The target is an ester cyclase from Halobacteria.

Target sequence: MTVRDAELRAVVRRDVVDVWGEGDVDVLDEIVAPDIVIHEPSAQDDVEGRDSYRELVETYRTAFPDYDTTVETVTTDEDTAMVRYTARGTNDGEFMGMAPTGRSVVATGMEQFRVADGVIAEKWSLFDTLGLLQQLDVVPGIEELVRRAADS

Starting binder sequence: SIEEEIEYYKKLIKMAKKEKEFQKEFMKNVTNASEEFEELYNSNQSVLDEYIDLLEILLEKAEEKLKS

A model of the two together, with the target as the first chain:
Amino acid sequence: MTVRDAELRAVVRRDVVDVWGEGDVDVLDEIVAPDIVIHEPSAQDDVEGRDSYRELVETYRTAFPDYDTTVETVTTDEDTAMVRYTARGTNDGEFMGMAPTGRSVVATGMEQFRVADGVIAEKWSLFDTLGLLQQLDVVPGIEELVRRAADS
Amino acid sequence: SIEEEIEYYKKLIKMAKKEKEFQKEFMKNVTNASEEFEELYNSNQSVLDEYIDLLEILLEKAEEKLKS
């Protein structure tokens, strides 16, 4: 493992664990570029800048105050790091305009990070949004739809 | 009501199709994606296709009931 690989792994772990998993949003001032861009598939617009990224983190941690993350794998190539993680939480706050459900969820996600000058400059997120909504029981799962189709 | 059911299926279909398109656009911007990353994307697309197909069946049946 090169010094560059170790640096990439360290900075992206701070994002996933310290920021997202522990809620230490002040760490963002150390590990992300001021003009960071986050590409999130379920959002209409990219998240741009440290302040907007802080708000994104706070939105999820308000909805899931016990939000916690586990880094499963980290893969690096040049200035890019890819992380597979597991996130857990209990929906005790408002989420996406929906009242809290009190349900516990487990979701898997993947992140691709571009690191420049020792800080995260760009992030791409792929998250199982449909699976999350199904665990919250706010949309039906495949099994429920199959049952409805068979019964009609 | 059957009208409420029709609107519900339409909303879910719209949501799922929108999610599919966002994921496709996301993948166009990912460089050097790992095999794991590509597998997750393909699995998500397959699940969304299945979800939409089932919803379209249910929507068609509900619309037939409304017209009968």

All structures and binding effects described here are computed, and none is measured.

## Trial 1: N29D and L40F

Binder N29, in helix 1, rests on target W124, while L40, in helix 2, touches target M110 and L126. The predicted effect of N29D with L40F is favorable, and this design becomes the current lead. D29 makes a backbone hydrogen bond to W124, and F40 adds target T108, G109 and F127. The larger ring plausibly covers these strands better, though either mutation could be responsible.

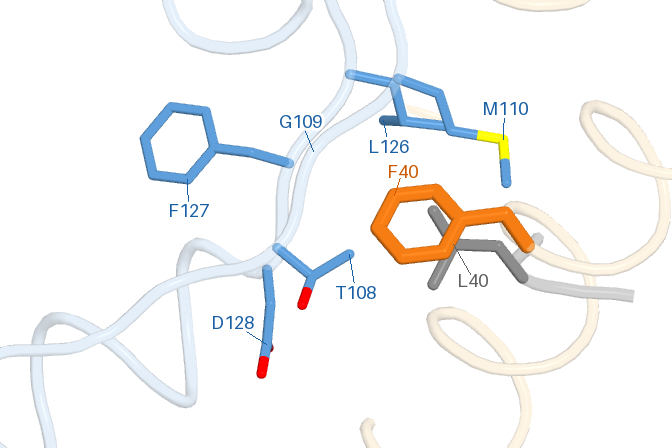
L40F near target T108, M110, L126 and F127, with the old side chain gray, the new one orange and target residues blue. Here and below, any dashes link polar atoms that lie close in one sampled model; the text goes by what most predictions agree on, which may be fewer bonds.

## Trial 2: E19Q and E36K

Binder E19 (helix 1) hydrogen-bonds to target T129, and E36 (helix 2) forms a salt bridge with target R84. Following E19Q and E36K, the binder is expected to bind less tightly, so both are dropped. Q19 bonds to the backbone of target L130 instead, and K36 only grazes R84. Replacing an attraction with like charges may explain the loss.

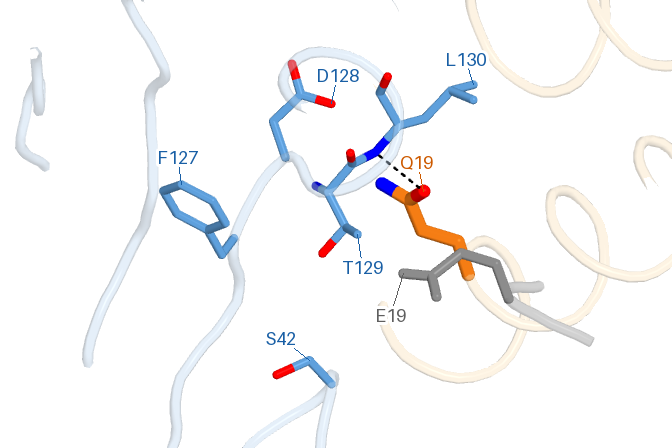
E19Q beside target T129 and L130.

## Trial 3: E36R and Y51L

E36R again alters the partner of target R84. Y51L replaces a helix 2 tyrosine that lies against target L130, P140, I142 and L145 and hydrogen-bonds to the P140 backbone. This variant is predicted to bind far more loosely than the current lead and is discarded. No reliable pose emerges, so repulsion from R84 is only a guess.

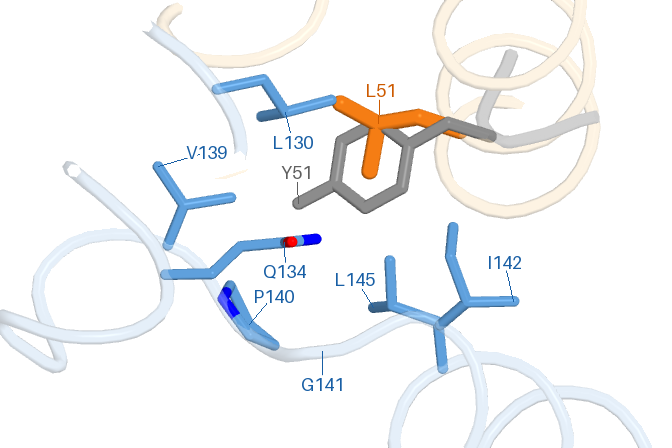
Y51L with target L130, P140, I142 and L145.

## Trial 4: Q23R and L58F

Binder Q23 (helix 1) touches target P41 and L126, and L58 (helix 2) meets target L145, R148 and A149. The computed outcome of Q23R with L58F is a large decline, and neither stays. R23 gains a salt bridge to target D128, F58 leaves L145, and the whole binder shifts. Perhaps the longer or bulkier side chains cannot fit the earlier pose.

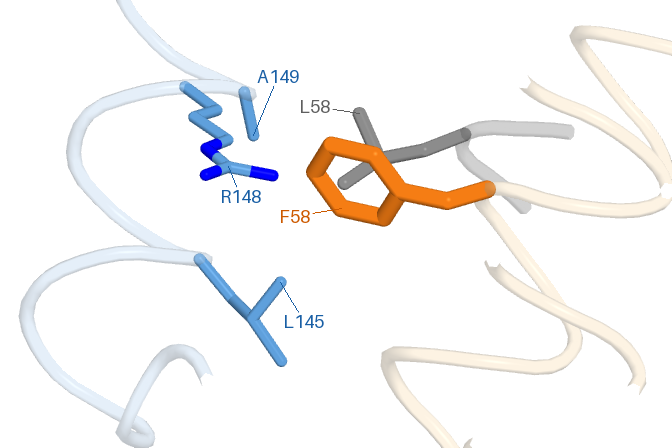
L58F near target L145, R148 and A149.

## Trial 5: M15W and F22G

In binder helix 1, M15 touches target V139 and F22 touches target P41. Think of M15W with F22G as a predicted upgrade, giving a new current lead. W15 reaches target L130 and L133, G22 hardly meets P41, and binder E19 gains a hydrogen bond to target S42. Tryptophan probably suits the leucine patch, while glycine may let the helix settle closer.

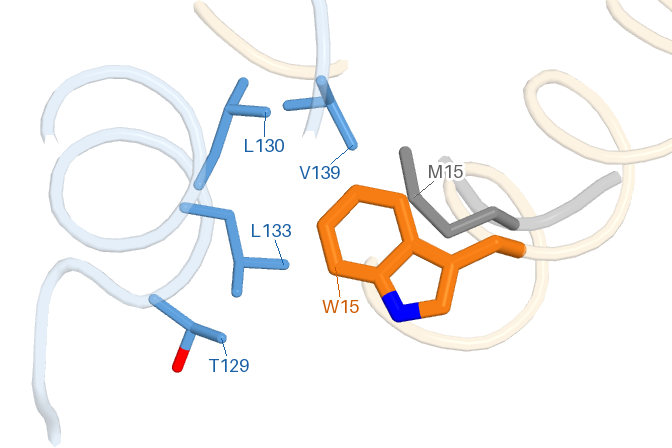
M15W among target L130, L133 and V139.

## Trial 6: F37Y and L55I

In binder helix 2, F37 sits on target M82, M110 and L126, and L55 on target L145. The modelled effect of F37Y with L55I is unfavorable, so the current lead stands. Y37 loses L126, while I55 keeps L145. Isoleucine branches close to the backbone and might fit this helix less well, but the contacts identify no clear cause.

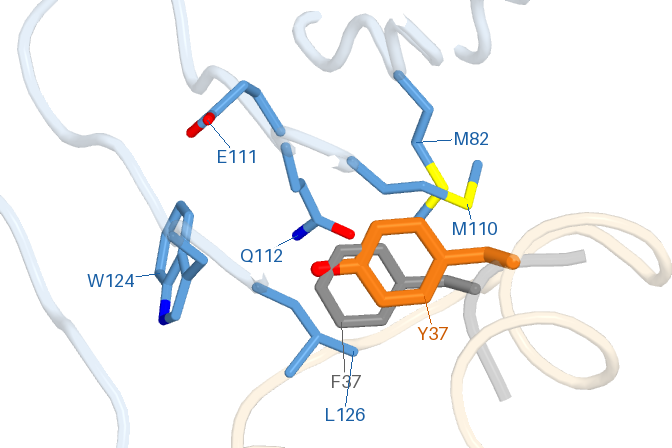
F37Y near target M82, M110 and L126.

## Trial 7: V30L and F37L

V30L enlarges a helix 1 residue touching target W124, and F37L removes the ring over target M82, M110 and L126. Afterward, the binder is expected to bind about as tightly as the current lead, which is retained. Both leucines keep the old partners, suggesting that position 37 does not require an aromatic ring.

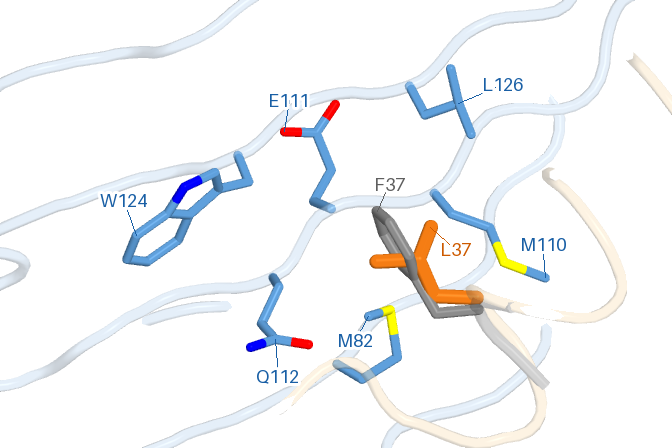
F37L with target M82, M110 and L126.

## Trial 8: E36M and F37M

Binder E36 pairs with target R84, while F37 covers the neighboring hydrophobic patch. With E36M and F37M, predicted binding is on par with the current lead, and neither is adopted. M36 touches target T73, and M37 keeps target M110 and L126. The salt bridge thus seems dispensable, so the earlier losses at position 36 may reflect added positive charge.

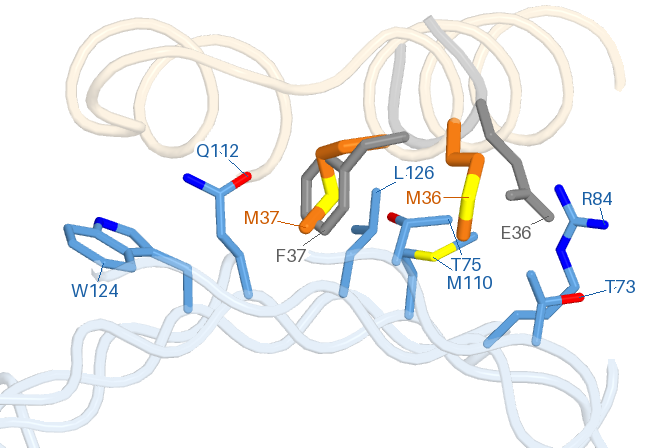
E36M and F37M near target T73, R84, M110 and L126.

## Trial 9: D29N and F40L

D29N and F40L restore the starting residues where binder D29 bonds to target W124 and F40 spans target T108, G109, M110 and L126. The computed outcome is a decline, so D29 and F40 remain. N29 bonds to target Q112 instead, and L40 touches only M110. This supports the first trial's pair without separating their contributions.

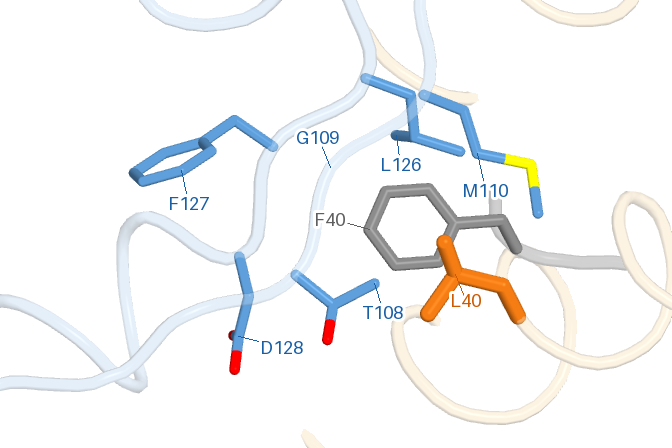
F40L over target T108, G109, M110 and L126.

## Trial 10: L48Y and L55K

In binder helix 2, L48 touches target L130 and L55 touches target L145. Think of L48Y with L55K as a large predicted downgrade, which is set aside. Y48 still meets L130, but K55 finds no stable partner, and binder Y51 loses its hydrogen bond to target P140. A charged lysine is probably a poor match for L145.

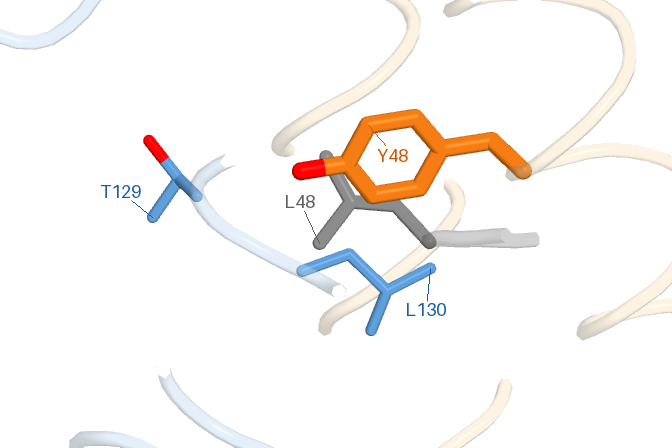
L48Y beside target T129 and L130.

## Trial 11: G22F and L58Y

Binder G22 only brushes target P41, while L58 contacts target L145, R148 and A149. The predicted effect of G22F with L58Y is unfavorable, and both are dropped. F22 covers target P41, S42 and A43, but binder E19 loses its bond to S42, and Y58 keeps only R148. Either ring may hold its helix away from the target.

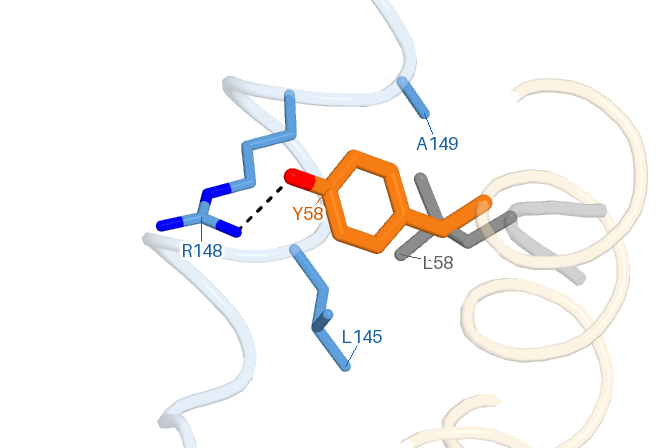
L58Y near target L145, R148 and A149.

## Trial 12: Y51R and L54Y

Binder Y51 lies on the patch around target I142 and L145, which L54 shares along with target V146. Following Y51R and L54Y, the binder is expected to bind much less tightly, leaving the current lead unchanged. R51 hydrogen-bonds to target Q134 and the P140 backbone, and Y54 moves to V146 and A149. Both abandon I142, and polar bonds apparently cannot replace that hydrophobic packing.

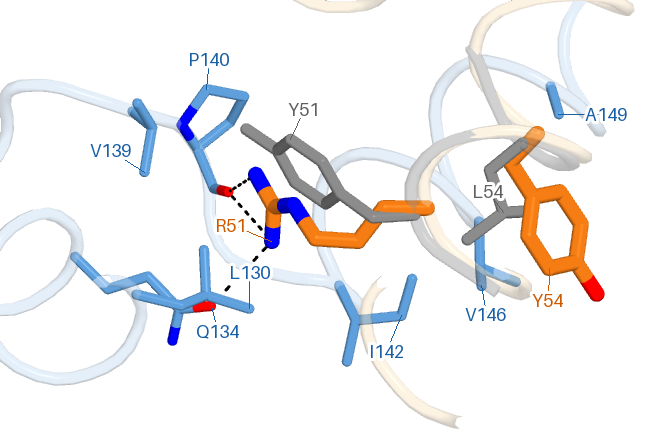
Y51R and L54Y around target Q134, P140, I142 and V146.

## Trial 13: L54S and L58Y

Binder L54 and L58 lie along the target helix running from I142 to A149. The L54S, L58Y variant is modelled as looser than the current lead and is not kept. S54 retains only target L145, while Y58 meets R148 and A149. Serine likely leaves hydrophobic surface uncovered, although L58Y has already appeared in another losing pair.

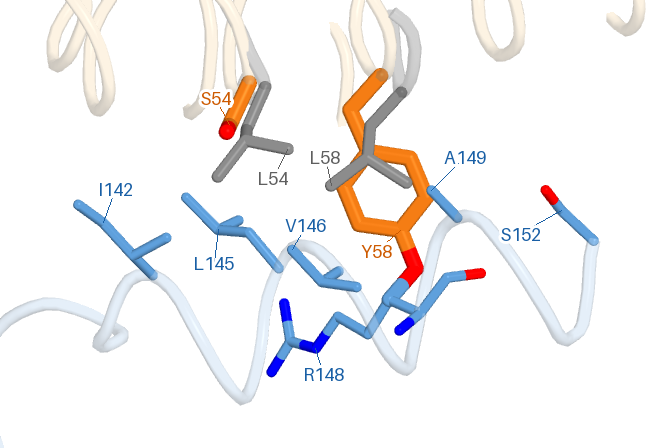
L54S and L58Y along target I142, L145, V146 and A149.

## Trial 14: K18S and F37Y

Binder K18 (helix 1) grazes target Q44, and F37 rests on target M82, M110 and L126. The computed outcome of K18S with F37Y is essentially no change, so the current lead holds. S18 has no lasting contact, while Y37 keeps the patch and bonds to the target W124 backbone. Tyrosine can apparently fit here, casting suspicion on L55I in trial 6.

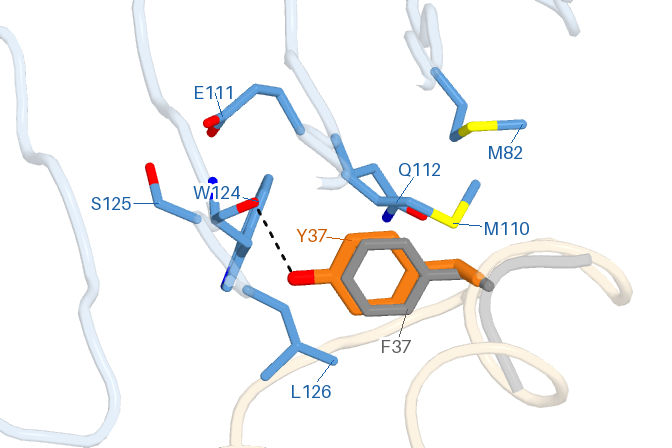
F37Y with target M82, M110, W124 and L126.

## Trial 15: Y8E and Y51F

Binder Y8 (helix 1) skims target V138 to P140, and Y51 hydrogen-bonds to the P140 backbone. Think of Y8E with Y51F as neutral for predicted binding, with neither carried forward. E8 makes no consistent contact. F51 loses the bond but packs against target L130, V139, I142 and L145, suggesting that the hydroxyl is optional.

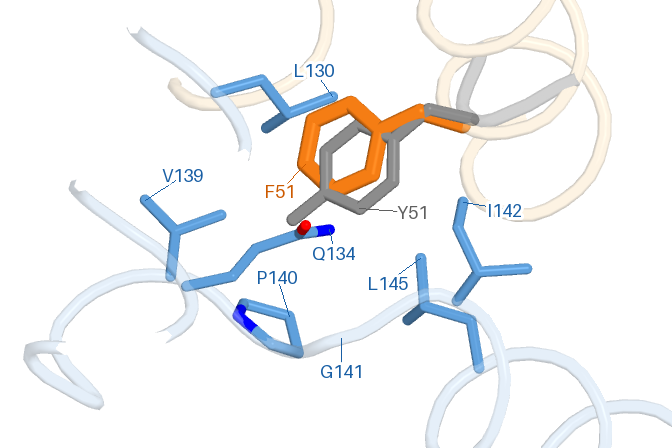
Y51F among target L130, V139, I142 and L145.

## Trial 16: E19D and F26G

Binder E19 bonds to target S42, and F26 (helix 1) spreads across target H39 to P41 and W124 to L126. The predicted effect of E19D with F26G is neutral, and the current lead stays. D19 loses its bond, and G26 makes only a backbone hydrogen bond to W124. Binder W15 and M27 gain contacts, but it is unclear why losing so much packing costs so little.

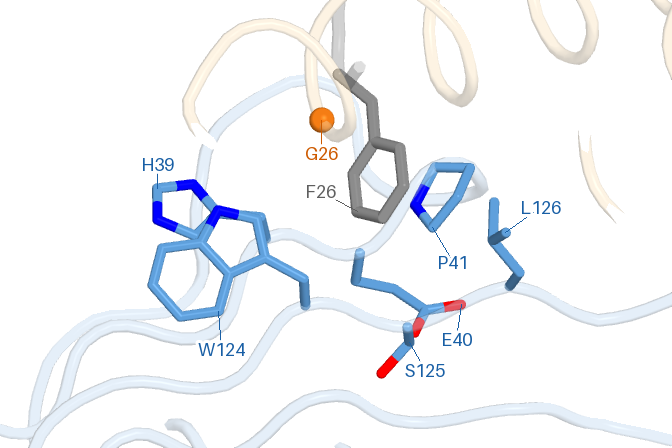
F26G near target H39, P41, W124 and L126.

## Trial 17: T31G and Y51V

Binder T31, in the loop, makes a backbone hydrogen bond to target Q112, while Y51 covers target L130, P140, I142 and L145. Following T31G and Y51V, the binder is expected to bind more tightly, and it becomes the current lead. G31 loses steady contact, and V51 keeps I142 and L145. Binder V47 now reaches L130, and Y8 bonds to the target V138 backbone. A smaller side chain or a more flexible loop may allow this repacking.

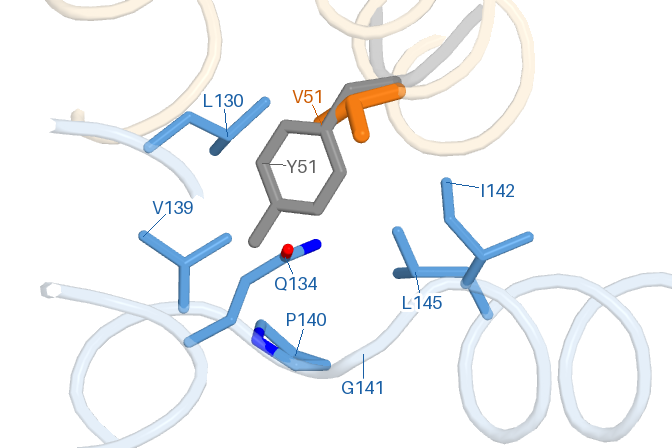
Y51V with target L130, P140, I142 and L145.

## Trial 18: Y8F and V30L

Binder Y8 touches target P140 and bonds to the V138 backbone, while V30 touches target W124 and bonds through its backbone to Q112. With Y8F and V30L, modelled binding is on par with the current lead, so neither is kept. F8 still meets P140, and L30 packs against Q112 and W124. Both hydrogen bonds disappear, suggesting that packing suffices here.

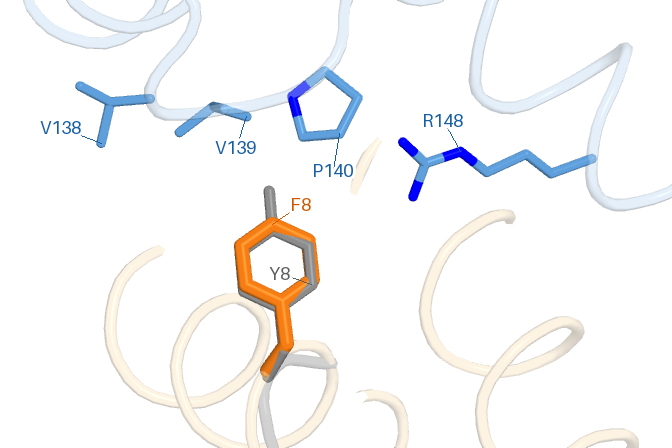
Y8F beside target V138 and P140.

## What the predictions favor

The best design, from trial 17, carries M15W, F22G, N29D, T31G, L40F and Y51V. It is predicted to bind far better than the starting binder, with a confidently modelled interface.

Final binder sequence: SIEEEIEYYKKLIKWAKKEKEGQKEFMKDVGNASEEFEEFYNSNQSVLDEVIDLLEILLEKAEEKLKS

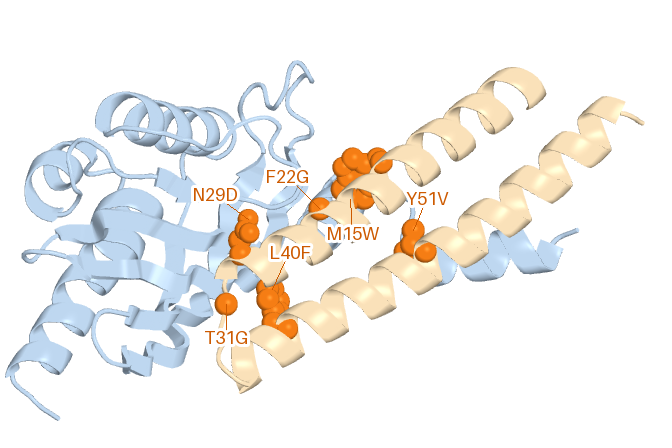
The final complex, with the target pale blue, the binder pale orange and side chains that differ from the start shown as orange spheres.

Mutations always come in pairs here, so single-position preferences are inferences. The predictions mainly favor hydrophobic coverage. On the target strands around M110 and L126, they favor phenylalanine at binder position 40, alongside D29, and tolerate phenylalanine, leucine, methionine or tyrosine at 37. Near target L130 and L133, they favor W15, paired with G22. Along the target helix bearing I142 and L145, they favor leucines at binder positions 54, 55 and 58 and a nonpolar contact at 51, best as valine together with G31.

The predictions argue against positive charge at binder position 36, opposite target R84, and against charge at 51 or 55, serine or tyrosine at 54, and aromatic rings at 58. Individual hydrogen bonds and salt bridges often appear expendable, and adding one does not rescue a design that packs poorly.